The target was a DUF4783 domain-containing protein from the Bacteroidota/Chlorobiota group.

Target sequence: MAIIFFVFGSSYLFTQHNNIQQNINNGNKVKIQTVIFNDIESGIVSNDVKKFSQYFSSQPYISLVNGVNGYYSSNQAFYIMEDFFNSFKVISFKMEETKIEGTVSYGKGDYYFEKKGRREVAHLYITLSKSGNKWYITQISIN

Starting minibinder sequence: DEEEELRAQIEEAKKQFNYFETEYKKELKKLKKSKDSNDKKKAKDKKKVRDLYFFYRNLQQQLKALSKRLKRLRKRKRKRKR

Computed backbone of the complex, before any changes:
Amino acid sequence: MAIIFFVFGSSYLFTQHNNIQQNINNGNKVKIQTVIFNDIESGIVSNDVKKFSQYFSSQPYISLVNGVNGYYSSNQAFYIMEDFFNSFKVISFKMEETKIEGTVSYGKGDYYFEKKGRREVAHLYITLSKSGNKWYITQISIN
Amino acid sequence: DEEEELRAQIEEAKKQFNYFETEYKKELKKLKKSKDSNDKKKAKDKKKVRDLYFFYRNLQQQLKALSKRLKRLRKRKRKRKR
Repeated sequence: MAIIFFVFGSSYLFTQHNNIQQNINNGNKVKIQTVIFNDIESGIVSNDVKKFSQYFSSQPYISLVNGVNGYYSSNQAFYIMEDFFNSFKVISFKMEETKIEGTVSYGKGDYYFEKKGRREVAHLYITLSKSGNKWYITQISIN
Repeated sequence: DEEEELRAQIEEAKKQFNYFETEYKKELKKLKKSKDSNDKKKAKDKKKVRDLYFFYRNLQQQLKALSKRLKRLRKRKRKRKR
């Protein structure tokens, strides 16, 4: 599968493309939280929750303009976000990463969507939290 | 213990809320003192204050939700004791 390998290899290439292996301690490190924020941005603009749903914690907090407000399982979070993006169709979105501490990372952006032919804006806020050696989405707010 | 886990979540959310509230107040005070700064720096400082405000308000909402869960848990425990 040359095309699939190229797509997978090109993703691996631009992060590890200097012909230096992952184990070389020469500063070709991409922070995992930045990768997660990029996957969230991609998932939002392409209306594809699967691009970031693997990062949900076991019980993220979700607060949305449609009235969702509470703690949900990762499975519930998937369908909640999928339903939201289908109902509030994105026009544009850009993630802005805001770094605060080594165990918590915050992201923000303006979520532009169309409602009855009018451009509307909601403010998106995301919290990533470190647990062990992995980072998880622990909070999503779009209000 | 379910209650202990919920109390730990509440304590973590309080810790994060206190951090954002403190940073918000600090940056708001700096913004008010730098009234005569240039327009680009003033706009950046205003955005920072707005972002801090949104995060600490979001944590207020999280604490409300956690408090409701704790109340429901304690009500179930009271019924079980009967």

All structures and effects on binding described here were estimates from structure prediction, not measurements.

In the first trial, the predicted outcome of Y19V and Q62Y was a loss of binding relative to the starting design. Y19, on the binder's first helix, had only grazed target E101, whereas Q62, on the second, had rested against target Y61 and hydrogen-bonded to Y71. The variant could not be placed reliably, so its contacts were unknown, but a rigid tyrosine may have fitted poorly where a flexible amide had served.

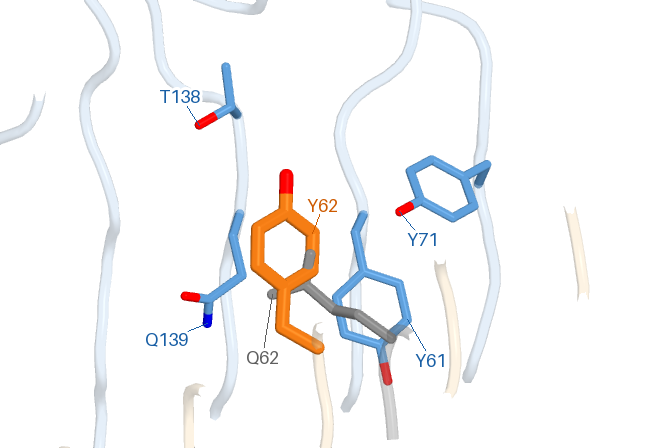
Q62Y near target Y61, Y71, T138 and Q139, with the old side chain in gray, the new one in orange and target residues in blue. Throughout, dashed lines are the polar contacts of just the one model drawn; only those that persist from model to model count as bonds in the text.

When F55N and Q62I were modeled in the starting design, the complex was greatly destabilized. F55, on the second helix, had lain against target Y106 and Y125. No dependable pose emerged, but asparagine would cover little of that aromatic surface, and isoleucine could not form the side-chain hydrogen bond to target Y71.

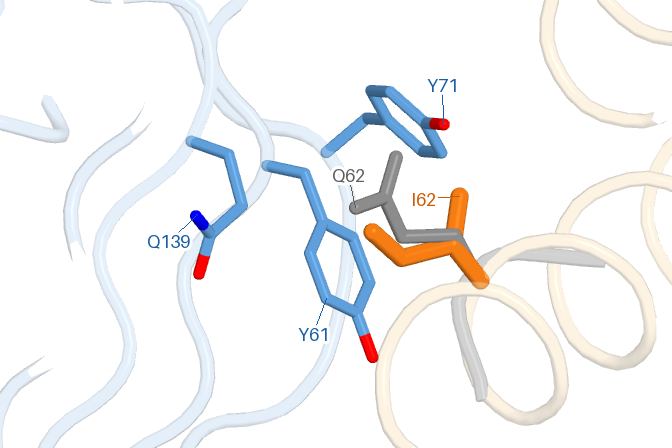
Q62I near target Y61, Y71 and Q139, with the variant superimposed on the earlier design's pose.

Against the starting design, still the current lead, the Q61M and L66K variant lost on predicted affinity. On the binder's second helix, Q61 had skimmed target Y61 and L66 had leaned on target Y71. The binding mode became uncertain, although a charged lysine was plausibly a poorer cover for the ring than leucine.

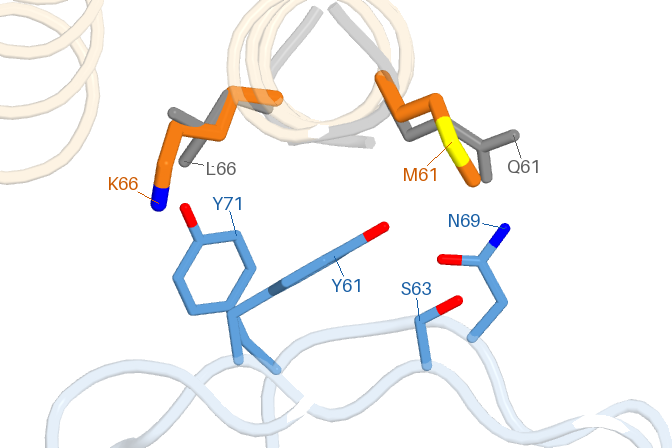
Q61M and L66K near target Y61, S63, N69 and Y71, overlaid on the earlier design's pose.

K47S, N58Q and R69M, all on the second helix, yielded a binder predicted to grip the target about as firmly as the current lead. The longer Q58 kept the hydrogen bond to target S141, added one to Q139 and reached Y61. However, S47 gave up a salt bridge to target E96, M69 lost contact with target Y71, and binder D51 came near the like-charged target E97. These effects may have canceled, and the replacements were not kept.

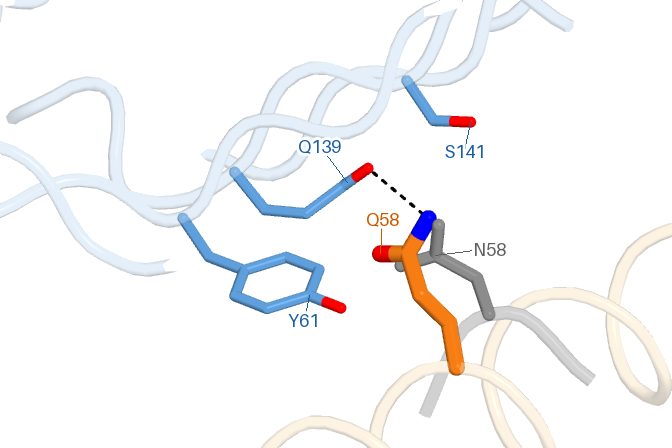
N58Q beside target Y61, Q139 and S141.

The binder bearing Y24L, F54Y and N58T was predicted to engage the target far more tightly than the current lead. On the second helix, Y54 preserved the ring contact with target Y125 and added a hydroxyl that bonded to S141. T58 surrendered its predecessor's bond to that serine and its contact with Q139, settling against target Y61. Position 24, on the first helix, had no lasting contact before or after. Elsewhere, binder Q9 and F20 gained contacts with target Y71 and T127, respectively, while binder D51 lost its salt bridge to target K108. Tyrosine's ability to pack and bond at once offered one explanation, but no replacement was isolated. All three were carried forward.

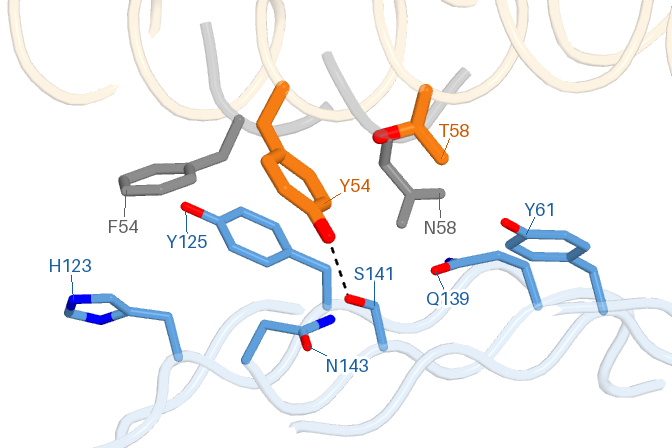
F54Y and N58T among target Y61, H123, Y125, Q139, S141 and N143.

The predicted outcome of Y19F and K47R was a gain in binding. In the current lead, Y19 had sat against target E101, V104 and Y106 and hydrogen-bonded to E101; phenylalanine kept the packing without the bond. R47 no longer held the target, giving up both the salt bridge to E96 and an unfavorable approach to K108. Relief of that repulsion, or the lower cost of burying a ring without a hydroxyl, may have helped. This variant became the current lead.

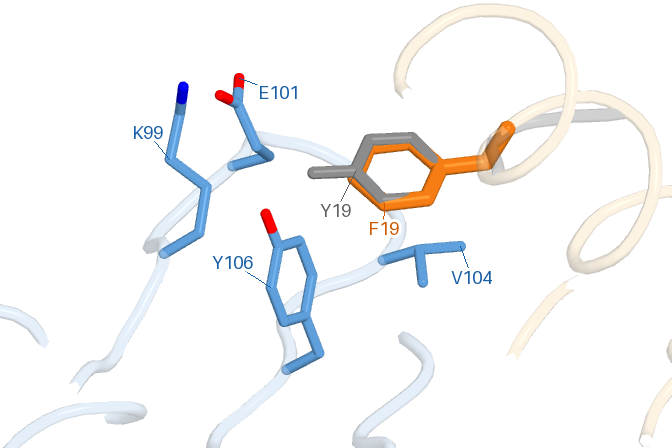
Y19F beside target K99, E101, V104 and Y106.

When D51E and T58Q were modeled, the complex was strongly destabilized. Binder D51, on the second helix, had touched target K108 and Y125 and hydrogen-bonded to the tyrosine. The longer glutamate lost Y125 while remaining near the negative target E97, and Q58 merely brushed target Y61, S63, Q139 and S141. Binder K15 also lost its bond to target S129. Since Q58 had appeared in a neutral variant earlier, the reach of the acid at position 51 was a reasonable suspect.

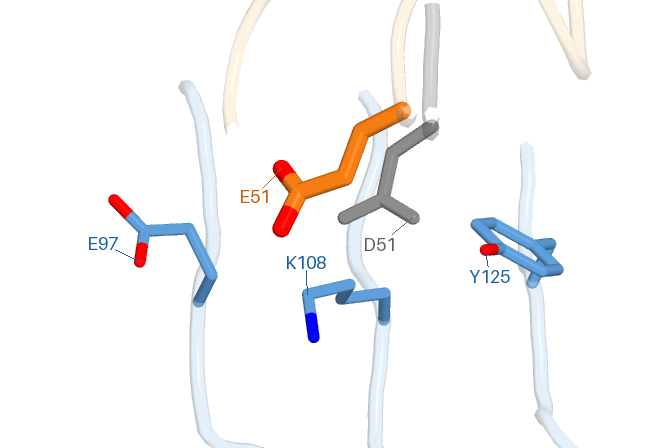
D51E beside target E97, K108 and Y125.

Against the current lead, the K15D, Q62Y and L66N variant lost heavily on predicted affinity. K15, on the first helix, had lain along target V104 and bonded to S129 and the backbone of K130. No credible pose was found, but aspartate lacked lysine's reach and its capacity to donate hydrogen bonds. The other replacements removed two binder side chains that had held target Y71.

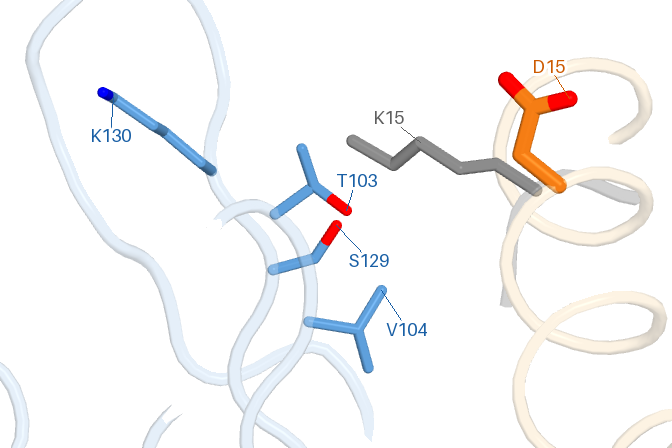
K15D near target T103, V104, S129 and K130, superimposed on the earlier design's pose.

D51S and F55P yielded a binder expected to grip the target far less firmly. Its position on the target was unresolved. Serine was probably too short to reproduce the contacts of D51, while proline removed the ring that had met target Y106, Y125 and I126 and was liable to distort the second helix.

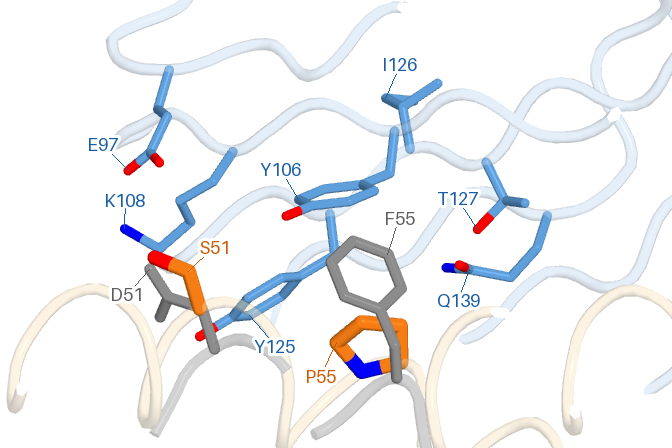
F55P and D51S near target E97, Y106, K108, Y125, I126, T127 and Q139, overlaid on the earlier design's pose.

The binder bearing K48R, L52F and Y54E was predicted to engage the target much less tightly than the current lead. Along the second helix, R48 retained the salt bridge to target E97 but not the packing, and F52 extended leucine's contact with target Y106 to Y125. E54 disengaged, abandoning the tyrosine's contact with target Y125 and its bonds to S141 and N143. That loss seemed the likeliest cause, and new contacts from binder E12 to target T138 and binder D51 to target K108 did not compensate.

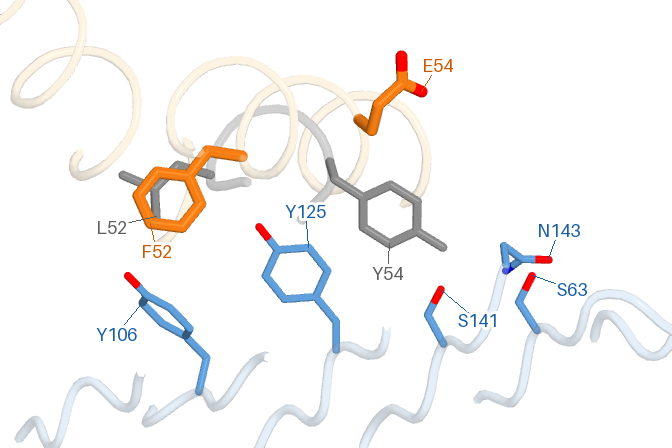
Y54E and L52F among target S63, Y106, Y125, S141 and N143.

The predicted outcome of Q16W, T58G and Q62V was a large loss of binding. Q16, on the first helix, had rested on target T127 and hydrogen-bonded to T138. The variant had no trustworthy pose. Tryptophan may have been too bulky there, glycine tends to weaken helices, and valine could not preserve the bond to target Y71.

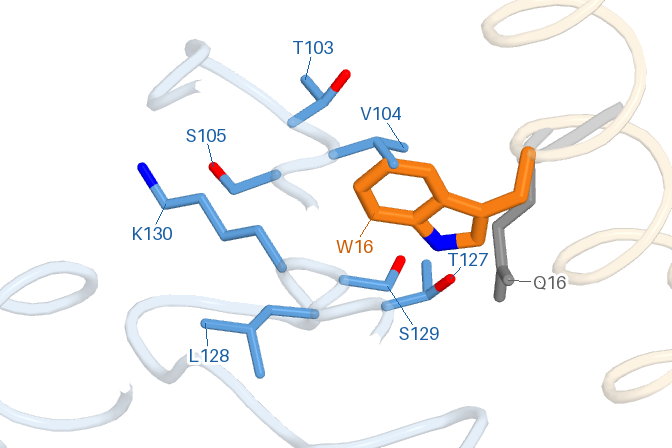
Q16W near target T103, V104, S105, T127, L128, S129 and K130, superimposed on the earlier design's pose.

When Q16E, L28K and L66A were modeled, the complex was destabilized. E16 kept the glutamine's contacts and added a bond to target S129, which binder K15 lost. Position 28, on the first helix, stayed out of the interface, and A66 fell short of target Y71. The missing leucine contact, or the cost of partly burying a charge at position 16, could have accounted for the decline.

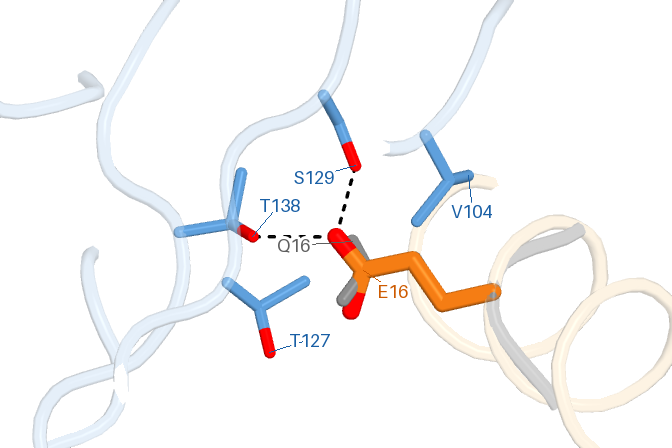
Q16E beside target V104, T127, S129 and T138.

Against the current lead, the K15R and F20Y variant lost by a wide margin on predicted affinity. R15 kept the bond to the backbone of target K130 but lost V104 and S129. Y20, on the first helix, stayed against target Y106 and T127 and bonded to the threonine, yet it too lost V104. The added hydrogen bond apparently did not repay the diminished packing.

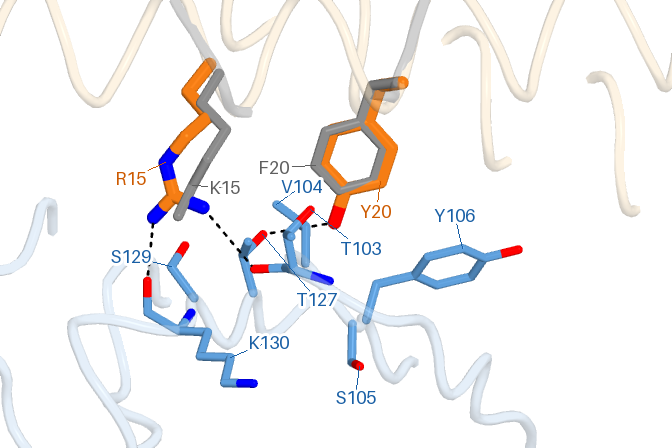
F20Y and K15R among target T103, V104, S105, Y106, T127, S129 and K130.

F19Y and L66M yielded a binder predicted to grip the target much less firmly. Y19 recovered its hydrogen bond to target E101 with the same packing partners, while M66 kept only a faint contact with target Y71. The result agreed with a preference for phenylalanine at 19 and leucine at 66, although such modest contact changes hardly explained its size.

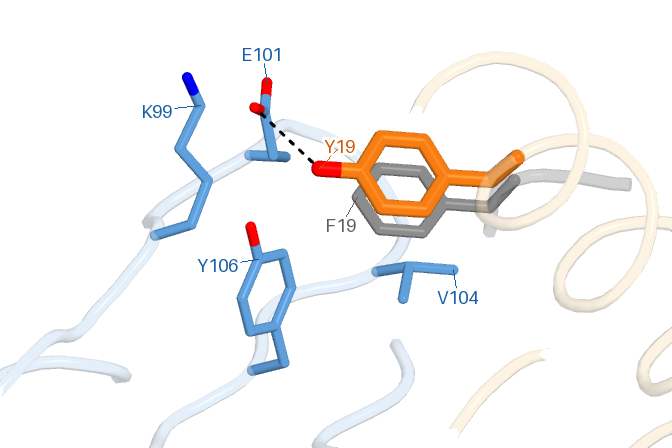
F19Y beside target K99, E101, V104 and Y106.

The binder bearing L52F and Q62D was expected to engage the target far less tightly than the current lead. F52 again reached both target Y106 and Y125. D62 still bonded to target Y71 but no longer lay against it or Y61, and binder Q9 also lost Y71. This suggested that glutamine at 62 supplied packing as well as a hydrogen bond, though F52, now present in two failing variants, could have shared the blame.

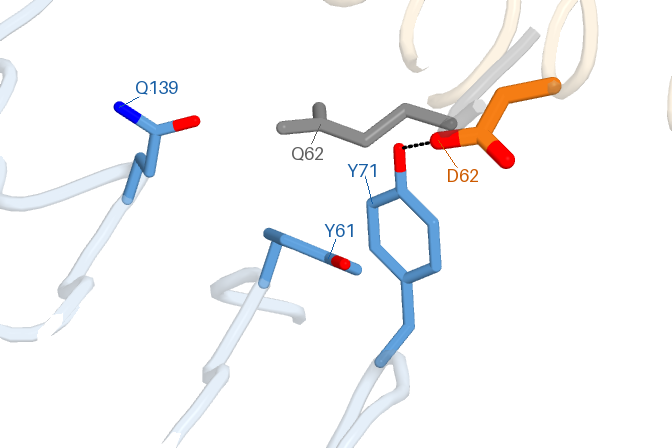
Q62D beside target Y61, Y71 and Q139.

The predicted outcome of Y54W, F55Y and T58E was a loss of binding. W54 covered target Y125, Q139 and S141 but gave up the bonds to S141 and N143. Y55 kept its packing and added bonds to the target backbone at G107 and I126, while E58 bonded to target Y61. The new polar contacts may not have repaid the cost of shedding water and of losing the bonds made by Y54.

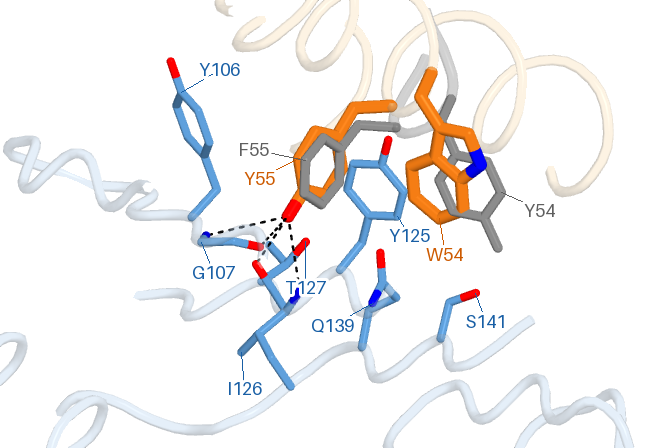
F55Y and Y54W among target Y106, G107, Y125, I126, T127, Q139 and S141.

When Q9L and E23W were modeled, the complex was stabilized. Both lay on the first helix. L9 kept the contact with target Y71 and added Q59. E23 had sat near the like-charged target E101, whereas W23 lay against target K99 and Y106, plausibly exchanging repulsion for a broad nonpolar contact. Binder F19 also gained target K99 and S105, although binder F20 lost target V104 and T127. Both replacements entered the current lead.

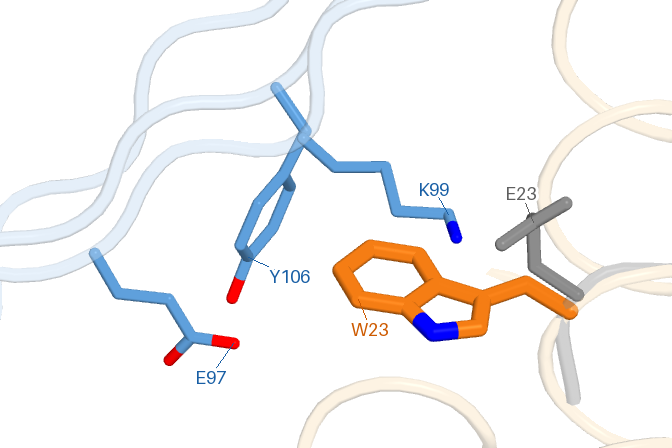
E23W beside target E97, K99 and Y106.

Against this new lead, the L9Q and Q16E variant lost heavily on predicted affinity. The replacements removed the leucine from target Q59 and Y71 and introduced a charge where glutamine had met target T127 and T138. The pose became too uncertain to interpret, but Q16E had now accompanied a decline twice.

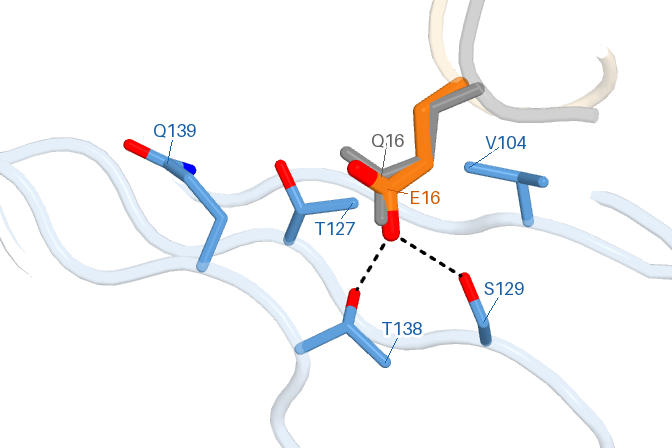
Q16E near target V104, T127, S129, T138 and Q139.

L9Q, E12M and L59H yielded a binder predicted to grip the target far less firmly than the current lead. Q9 bonded to target Q59 but left Y71. M12, on the first helix, touched target S129 without the glutamate's hydrogen bond and lost T138. H59, on the second, reached target T127 and Q139, which leucine had not engaged, while binder K15 lost target V104 and K130. A loosened first helix seemed to outweigh the histidine's new contacts.

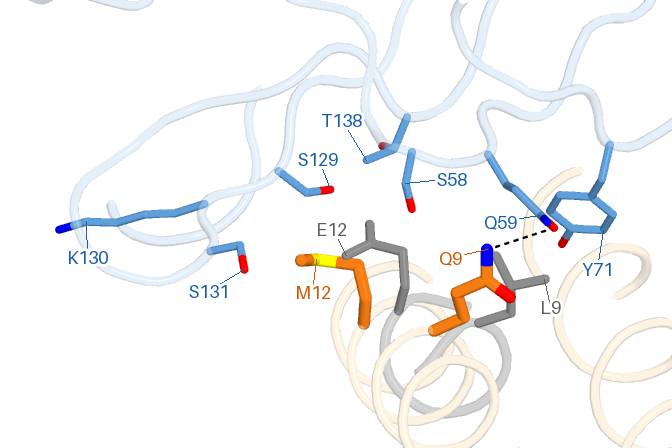
E12M and L9Q among target S58, Q59, Y71, S129, K130, S131 and T138.

The best design overall therefore carried Q9L, Y19F, E23W, Y24L, K47R, F54Y and N58T. It was predicted to bind far better than the starting design, and its interface was modeled with confidence.

Final sequence: DEEEELRALIEEAKKQFNFFETWLKKELKKLKKSKDSNDKKKAKDKRKVRDLYYFYRTLQQQLKALSKRLKRLRKRKRKRKR

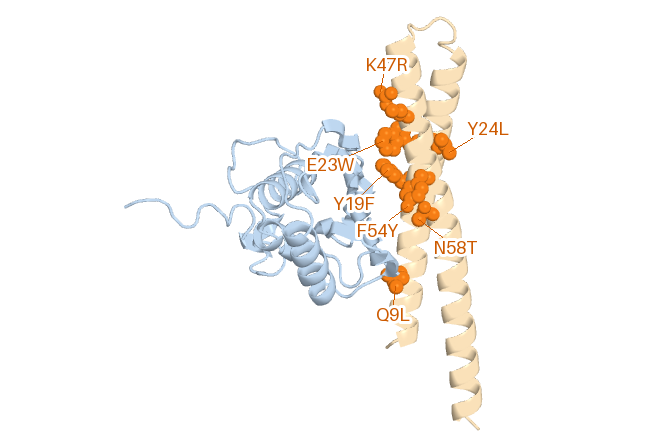
The whole final complex, with the target in pale blue, the binder in pale orange and side chains that differ from the start as orange spheres.

The predictions favored a binder that covered the exposed tyrosines of the target's strands, although no replacement was tested alone. Binder F19, F20, W23 and F55 gathered around target Y106, with F55 also meeting Y125, while L9 and L66 gave nonpolar cover to target Y71. Glutamine suited binder position 62, where it touched target Y61 and bonded to Y71, and every variant that replaced it fared worse. Tyrosine was preferred at 54 and threonine at 58, though neither was among the final model's main contacts.

The favored polar residues appeared to depend on reach as well as charge. Binder E12, K15 and Q16 bonded to target S129, the K130 backbone and T138, respectively; binder K48 paired with target E97, and the short D51 engaged target K108 and Y125. The predictions argued against an acid facing target E101, a charge at binder positions 16 or 54, proline or glycine in the contacting helices, and hydroxyls added to the phenylalanines at 19, 20 and 55. Extra hydrogen bonds repeatedly failed to rescue variants that had given up established contacts.